Biochemist: The target is a glutaredoxin family protein from Cystobacterineae: MKVDIYSKPSCSLCDEAIDVVERVRARIPFELRIISILEDPAAMMAWRYDIPVVVMDGEPAFKHRVDEAAFEARLRRG

The starting binder is a nanobody, numbered sequentially along its chain: EVQLVESGGGVVQPGGSLRLSCAASGFTYDNAGMYWYRQAAGIERELIAYISRTGSTYYVDSVKGRFTISRDNSENTMYLQMNSLRAEDTGLYYCARASPTPIGGIIIYSPFLHWGQGTLVTVSS

In silico complex, binder last:
Amino acid sequence: MKVDIYSKPSCSLCDEAIDVVERVRARIPFELRIISILEDPAAMMAWRYDIPVVVMDGEPAFKHRVDEAAFEARLRRG
Amino acid sequence: EVQLVESGGGVVQPGGSLRLSCAASGFTYDNAGMYWYRQAAGIERELIAYISRTGSTYYVDSVKGRFTISRDNSENTMYLQMNSLRAEDTGLYYCARASPTPIGGIIIYSPFLHWGQGTLVTVSS
């Protein structure tokens, strides 16, 4: 499972989402990338008002906030 | 070379307290999440407490209200204050740390943590 979080610096909602994802990662290992939309023009165009966006195996799964239970359930589904 | 060194383990009576320390060195990127795990005999290592890069904390239900995780970023040290210890808290306690690597506008985390060697906590009457 690969997880990407689209974010930007100085984004409190992004920090909250990253905290949830990192907490789950302590129990269920997966690859994680945190991507600044400031460095990704396509992501800026697509998601600048939706960040944080959590993408799981290439599919957007969460926007703005991450529900820990739902995130963990999606990881276990594979 | 990265290192995590736990200390503060020992023998304590039920109801007693211990404070564990985890000193981190050799990491080139600060502000990673840090973890305490414990391993009782015959059981897989389990996460018991986590502190995020921003200072948010998490505990498993069995230690909530009794254990407190904290960190001092200026000393690169994480702590676990353990109060009201019980026999089932006996085990080898490991600290662990995420290893984020910044590359341009991306921070990459491998699925693996860095681990310490462990410090033994024995709670016996």

Where do they meet?

Structural biologist: Every structure and binding outcome here comes from computation rather than experiment. The target offers a helical face, running from acidic Asp15, Asp19 and Glu22 to Arg23, Arg25 and Ala26, then a loop and a strand from Glu31 to Ser36. The binder's CDR2 loop faces the acidic patch, while its Tyr35, Tyr37 and Leu47 gather around target Ala26. CDR3 runs along the strand, with binder Gly105, Ile107 and Tyr109 pairing backbone to backbone with target Ser36, Ile34 and Leu32.

Biochemist: Call the best binder so far the reference, beginning with this one. Is Gly105→Leu with Tyr109→Phe favourable for binding?

Structural biologist: No, it is predicted to be unfavourable. Both sit in CDR3. Leucine restricts the backbone opposite target Ser36, and phenylalanine lacks the hydroxyl that bonds to target Glu22. The mutant cannot be placed reliably on the target, so either could be responsible.

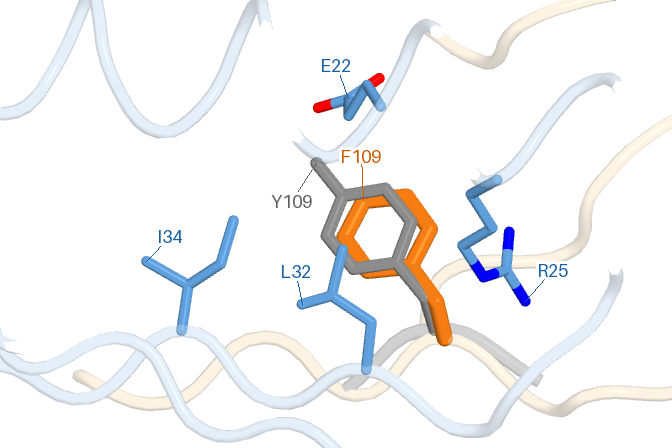
Tyr109→Phe beside target Glu22, Arg25, Leu32 and Ile34, with the old side chain gray, the new one orange and target residues blue. In every panel, a dashed line is a polar contact in that particular model; the text follows the consensus of the predictions, so the two can differ.

Biochemist: How would you sort Asn31→Ile with Arg53→Tyr: stronger binder, weaker binder or no change?

Structural biologist: Weaker, by prediction. Binder Asn31 in CDR1 has no consistent partner, but Arg53 in CDR2 lies against target Ile18 and forms a salt bridge with target Asp15. Tyrosine cannot supply that charge, a plausible cost, although the mutant's own contacts are uncertain.

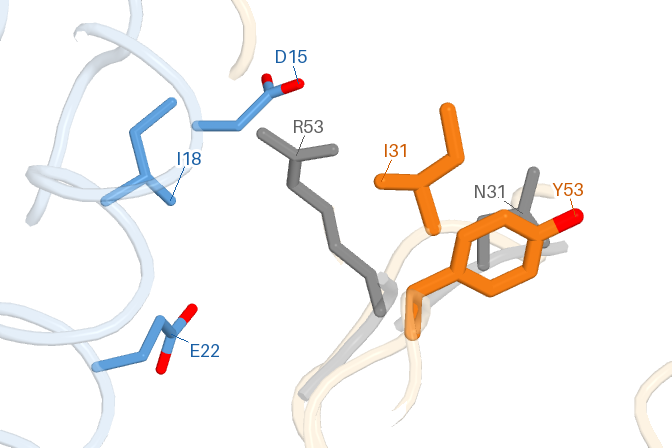
Arg53→Tyr and Asn31→Ile with target Asp15, Ile18 and Glu22.

Biochemist: Rate Gly105→Phe with Tyr109→Phe: helps, hurts or neutral?

Structural biologist: Neutral in the model, so the reference stays. Binder Phe105 adds contacts with target Ile35, Ser36, Glu39 and Asp40, and both positions keep their backbone pairing. However, binder Phe109 loses target Glu22, and binder Leu47 leaves target Arg27. Gains and losses may cancel.

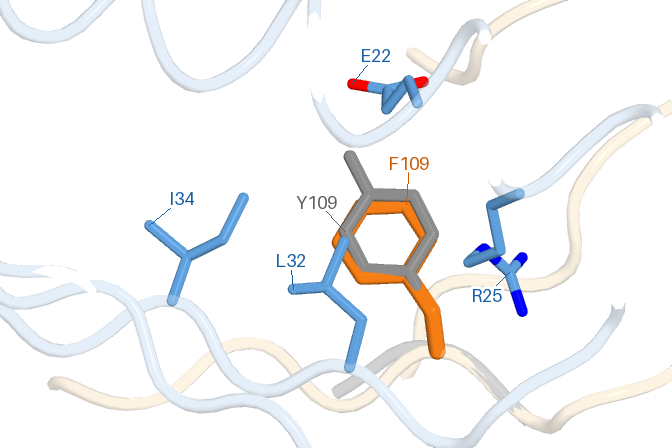
Tyr109→Phe with target Glu22, Arg25, Leu32 and Ile34.

Biochemist: How do Ile107→Trp and Ile108→Met affect the thermodynamic favourability of binding?

Structural biologist: It is predicted to fall sharply, with no dependable bound arrangement. Binder Ile107 pairs with target Ile34, while its neighbour only grazes target Leu32 and Arg33. Beta-branched residues such as isoleucine favour extended backbones, so replacing both may loosen the CDR3 strand.

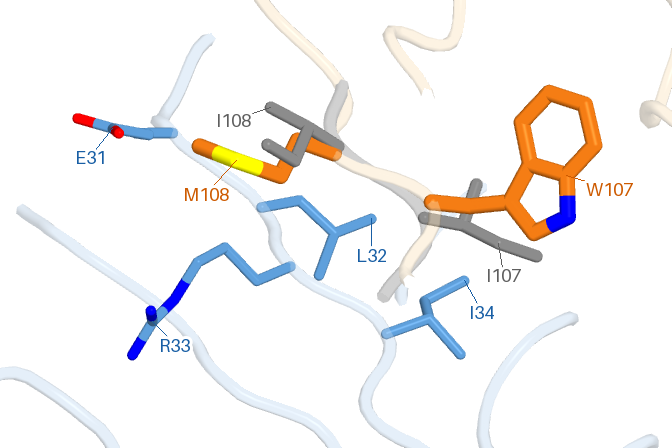
Ile107→Trp and Ile108→Met beside target Glu31, Leu32, Arg33 and Ile34.

Biochemist: Assume Tyr50→Arg and Arg53→Asp are introduced. Is binding predicted to drop?

Structural biologist: Yes, it is predicted to drop. In the reference's CDR2, Tyr50 hydrogen-bonds to target Glu22 and rests against target Arg23. The new geometry is unclear, but the mutations could bring like charges together twice: arginine near target Arg23, and aspartate near target Asp15.

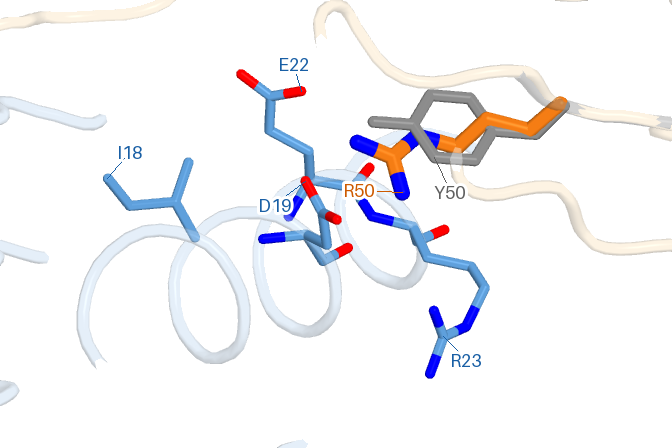
Tyr50→Arg, overlaid on the reference's pose, with target Ile18, Asp19, Glu22 and Arg23.

Biochemist: Would Gly33→Leu with Arg53→Lys be a favourable change?

Structural biologist: No, the prediction is strongly unfavourable, and no clear docking emerges. Binder Gly33 in CDR1 just reaches target Glu22, where a leucine may not fit. Lysine keeps the charge facing target Asp15, but lacks arginine's broad, flat hydrogen-bonding group.

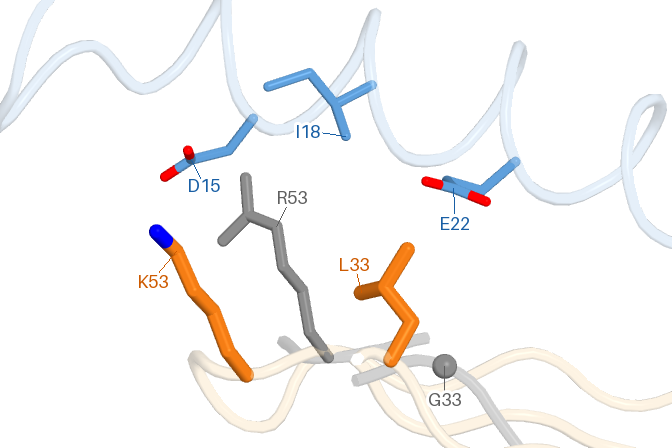
Arg53→Lys and Gly33→Leu with target Asp15, Ile18 and Glu22.

Biochemist: Stronger, weaker or unchanged for Tyr109→Gln with Leu113→Asn?

Structural biologist: Much weaker, as modelled. Binder Tyr109 nestles among target Glu22, Arg25, Leu32 and Ile34, and binder Leu113 brushes that arginine. Two polar amides probably cover this partly hydrophobic surface poorly, though where they would sit is unresolved.

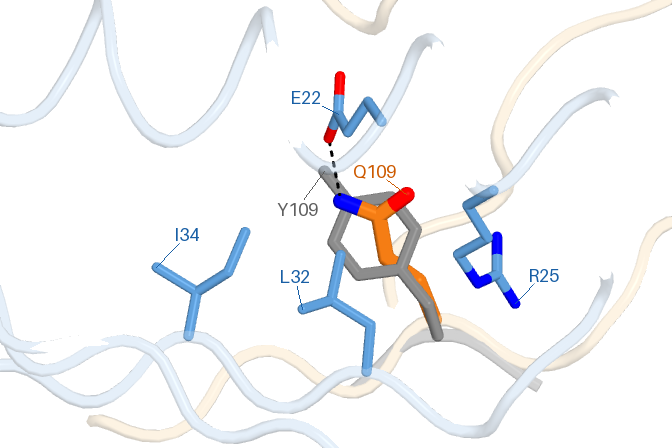
Tyr109→Gln near target Glu22, Arg25, Leu32 and Ile34.

Biochemist: Does Tyr29→Phe with Phe112→Tyr help, hurt or do neither?

Structural biologist: It hurts predicted binding badly, leaving no trustworthy placement. Binder Tyr29 in CDR1 has no stable target contact, and Phe112 in CDR3 only skims target Arg25. The contacts don't explain this loss.

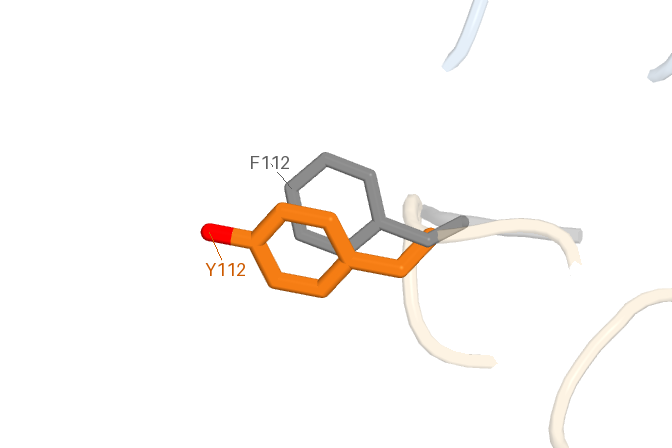
Phe112→Tyr, with no target residue near enough to draw.

Biochemist: What happens to the favourability of binding with Tyr109→Phe and Phe112→Tyr?

Structural biologist: It is predicted to stay about level, and the reference is unchanged. Binder Phe109 gives up target Glu22 but keeps its other partners, and binder Ile108 gains contact with target Arg33. The new tyrosine still only skims target Arg25. Its tolerance here casts suspicion on Tyr29→Phe in the previous mutant, without proving it responsible.

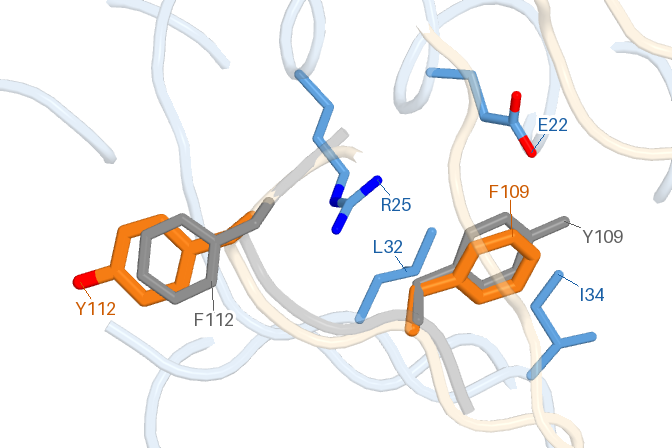
Tyr109→Phe and Phe112→Tyr with target Glu22, Arg25, Leu32 and Ile34.

Biochemist: Suppose Gly105→Leu comes with Ser110→Gly. Is binding expected to fall?

Structural biologist: Yes, it is expected to fall. These CDR3 positions bond through their backbones to target Ser36 and Arg25, respectively. Such bonds could survive a side-chain swap, so altered loop shape or flexibility may be the cause, but there is no reliable complex to check.

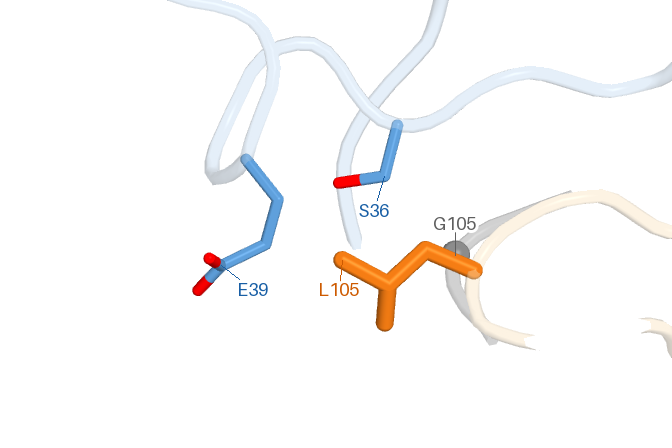
Gly105→Leu beside target Ser36 and Glu39.

Biochemist: Is Tyr50→Asn with Tyr109→Asp favourable?

Structural biologist: No, it is computed to be highly unfavourable. It removes two binder rings that hydrogen-bond to target Glu22. The mutant's position is uncertain, but aspartate seems ill suited both to that acid and to the target's hydrophobic Leu32 and Ile34.

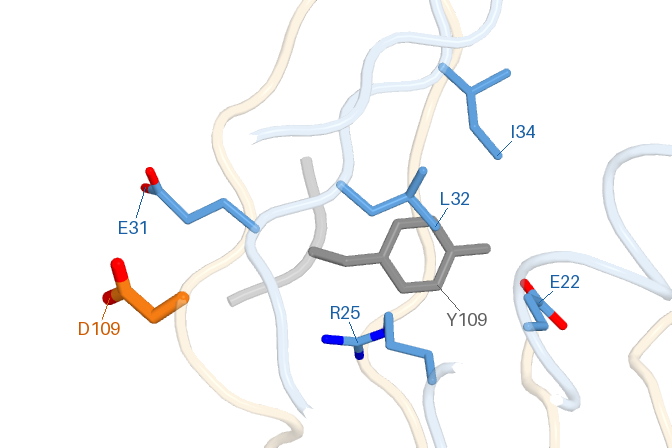
Tyr109→Asp, overlaid on the reference's pose, with target Glu22, Arg25, Glu31, Leu32 and Ile34.

Biochemist: Which bin takes Tyr50→Asp with Tyr109→Phe: stronger, weaker or no change?

Structural biologist: Stronger, by prediction, and both mutations enter the reference. Binder Asp50 loses target Glu22 and only grazes target Arg23. Binder Phe109 also loses that glutamate but holds target Arg25, Leu32 and Ile34, while binder Ile108 settles against target Arg33.

Earlier pairs containing Phe109 bring no gain, which points toward Asp50 or the combination. The contacts alone don't explain it; a smaller, acidic residue may relieve crowding or complement target Arg23.

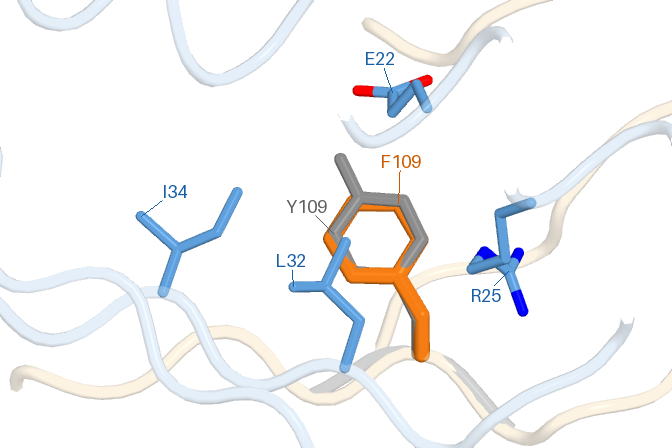
Tyr109→Phe among target Glu22, Arg25, Leu32 and Ile34.

Biochemist: Against that reference, how do you rate Thr54→Lys with Pro111→Tyr?

Structural biologist: It hurts greatly in the prediction. Binder Thr54 in CDR2 touches target Asp15, and Pro111 in CDR3 fits against target Pro29 and Phe30. Lysine looks suitable by charge, but the extra bulk or the loss of proline's rigidity may outweigh that. No convincing complex emerges to settle it.

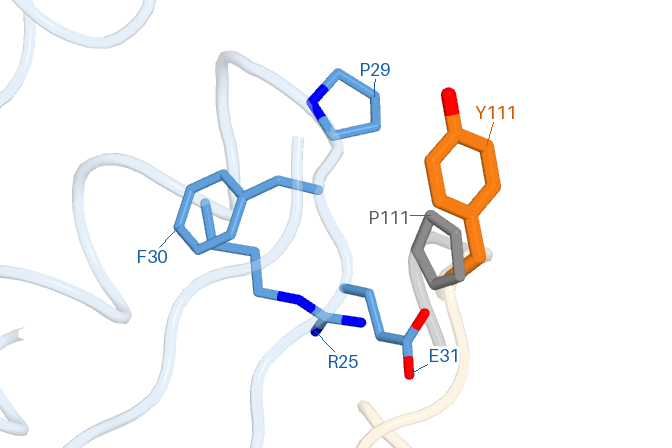
Pro111→Tyr with target Arg25, Pro29, Phe30 and Glu31.

Biochemist: How does the favourability of binding respond to Ile108→Thr with Leu113→Phe?

Structural biologist: It goes up in the model, and both CDR3 mutations are carried forward. Binder Thr108, still beta-branched but more polar, keeps contact with target Arg33. Binder Phe113 lies against target Arg25 and Ala26, where leucine hardly reaches the arginine, while binder Phe109 relinquishes that arginine.

In CDR1, the Gly33 backbone gains a hydrogen bond to target Glu22, and Tyr35 gains one to that glutamate's backbone. The pair may seat the binder better on the helix, though neither mutation can take the credit alone.

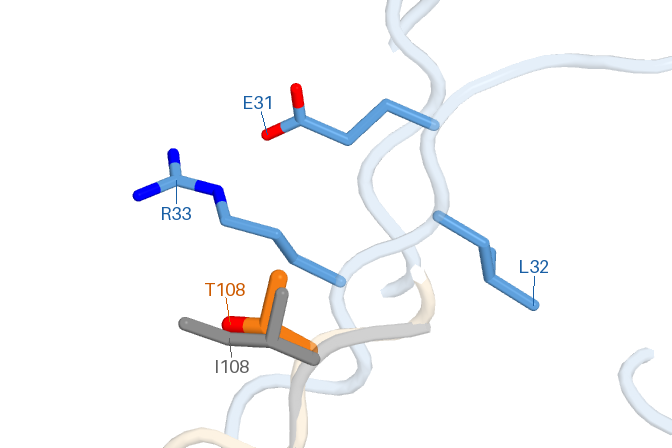
Ile108→Thr beside target Glu31, Leu32 and Arg33.

Biochemist: With Gly33→Tyr and Pro111→Asp, is binding predicted to drop?

Structural biologist: Yes, a steep drop is predicted, without a well-defined complex. A ring at binder position 33 could obstruct the backbone bond to target Glu22. Aspartate would replace proline's packing against target Pro29, Phe30 and Glu31 with a charge that the last of these may repel.

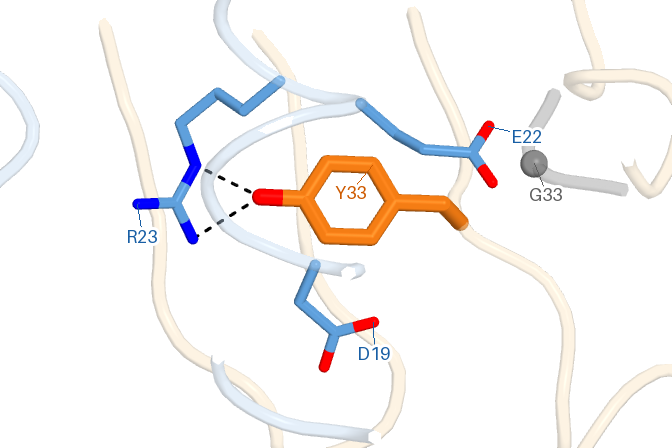
Gly33→Tyr with target Asp19, Glu22 and Arg23.

Biochemist: Is Asn31→Ile with Asp50→Tyr a favourable change?

Structural biologist: No, it is modelled as very unfavourable. Binder Tyr50 recovers its contacts with target Glu22 and Arg23, but binder Gly33 loses its bond to that glutamate, and binder Ser52 loses target Asp19. Binder position 31 still has no consistent partner. The tyrosine may therefore displace more useful interactions, although an indirect effect of the isoleucine remains possible.

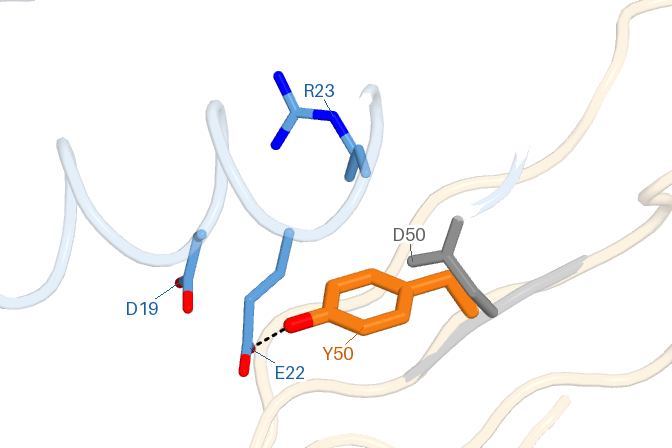
Asp50→Tyr with target Asp19, Glu22 and Arg23.

Biochemist: Sort Gly33→His with Ser56→Glu: stronger, weaker or the same?

Structural biologist: Far weaker, by prediction. Binder His33 touches target Glu22, but the backbone hydrogen bond is gone, as is the one from binder Gly105 to target Glu39. In CDR2, Ser56 lightly touches target Asp19 and Arg23, whereas glutamate grazes only the aspartate. Crowding and charge repulsion could both contribute.

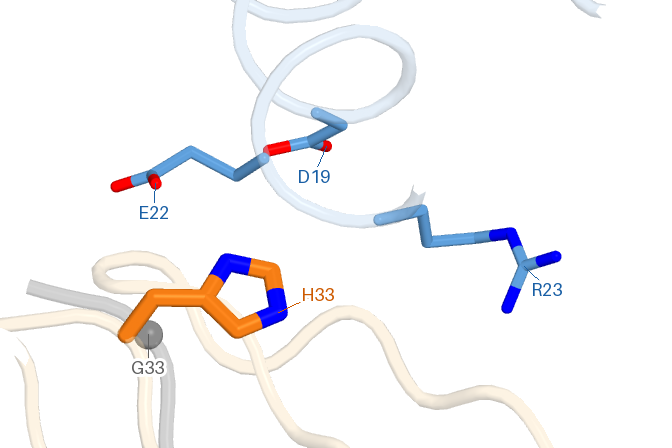
Gly33→His near target Asp19, Glu22 and Arg23.

Biochemist: Helps, hurts or neutral for Ser52→Arg with Thr54→Ser?

Structural biologist: It hurts predicted binding severely. Both original CDR2 residues hydrogen-bond to target Asp19. Binder Arg52 makes salt bridges with target Asp19 and Glu22, but binder Ser54 disengages. The binder also loses Arg53's bridge to target Asp15 and the bonds from its Gly33 and Gly105 to target Glu22 and Glu39. New charge pairs apparently cannot repay that disruption.

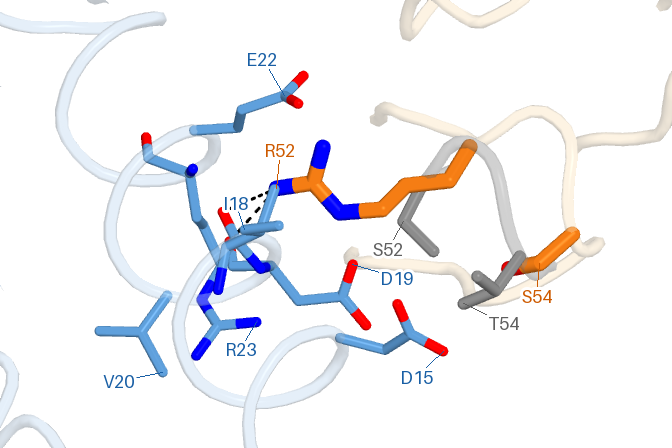
Ser52→Arg and Thr54→Ser with target Asp15, Asp19, Glu22 and their neighbours.

Biochemist: How is the favourability of binding affected by Ala32→Gly with Phe109→Tyr?

Structural biologist: It is computed to go down a long way. Binder Tyr109 regains target Arg25 but not the bond to target Glu22, and binder position 32 loses its faint touch on that glutamate. Binder Gly33 and Tyr35 lose their bonds there too, and binder Gly105 loses target Glu39. A more flexible CDR1 or the added hydroxyl may shift the fit.

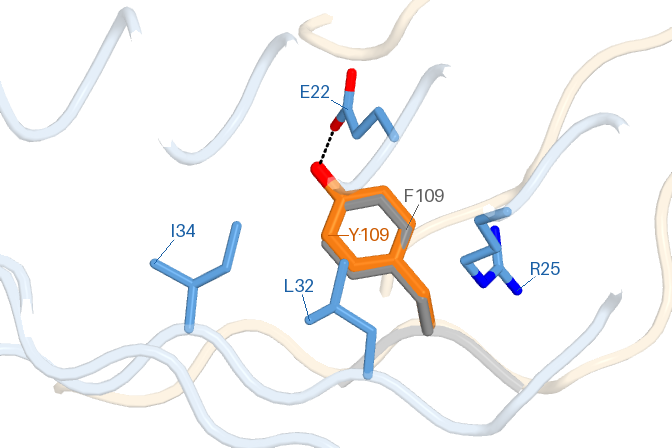
Phe109→Tyr with target Glu22, Arg25, Leu32 and Ile34.

Biochemist: Which design is best overall?

Structural biologist: The one carrying Tyr50→Asp, Ile108→Thr, Tyr109→Phe and Leu113→Phe: EVQLVESGGGVVQPGGSLRLSCAASGFTYDNAGMYWYRQAAGIERELIADISRTGSTYYVDSVKGRFTISRDNSENTMYLQMNSLRAEDTGLYYCARASPTPIGGIITFSPFFHWGQGTLVTVSS

It is predicted to bind far better than the start, with moderate confidence in its interface.

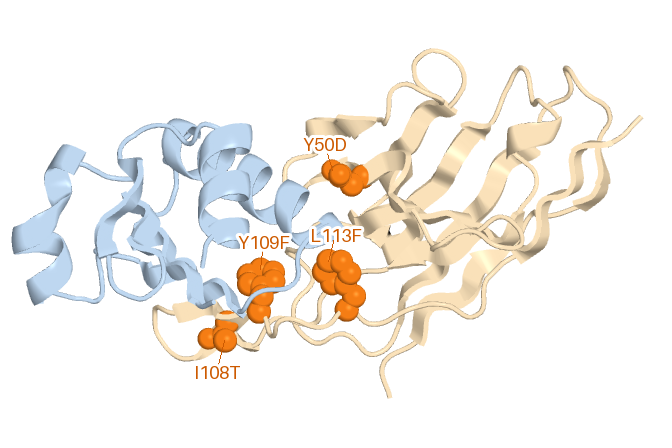
The final complex, with the target pale blue, the binder pale orange and side chains that differ from the start as orange spheres.

Biochemist: So what does this target want from a binder?

Structural biologist: The predictions favour an extended CDR3 whose positions 105, 107 and 109 pair with the target strand. The best design has beta-branched residues at 106 to 108, a phenyl ring at 109 against target Leu32 and Ile34, proline at 111 against target Pro29 and Phe30, and an aromatic at 113 over target Arg25 and Ala26.

At the helix, they favour small binder residues near target Glu22: glycine at 33, and aspartate rather than tyrosine at 50. Binder Ser52 and Thr54 offer short polar side chains to target Asp19, and binder Arg53 supplies a positive charge for target Asp15. Binder Tyr35 and Tyr37 bond to the helix backbone, and Tyr58 covers target Arg23.

They argue against bulk at binder position 33, long basic residues at 52 or 54, and replacing Arg53, Pro111 or the ring at 109. Those preferences are inferred from paired mutations, but together they favour preserving the hydrogen-bond network across the site over adding a local contact at its expense.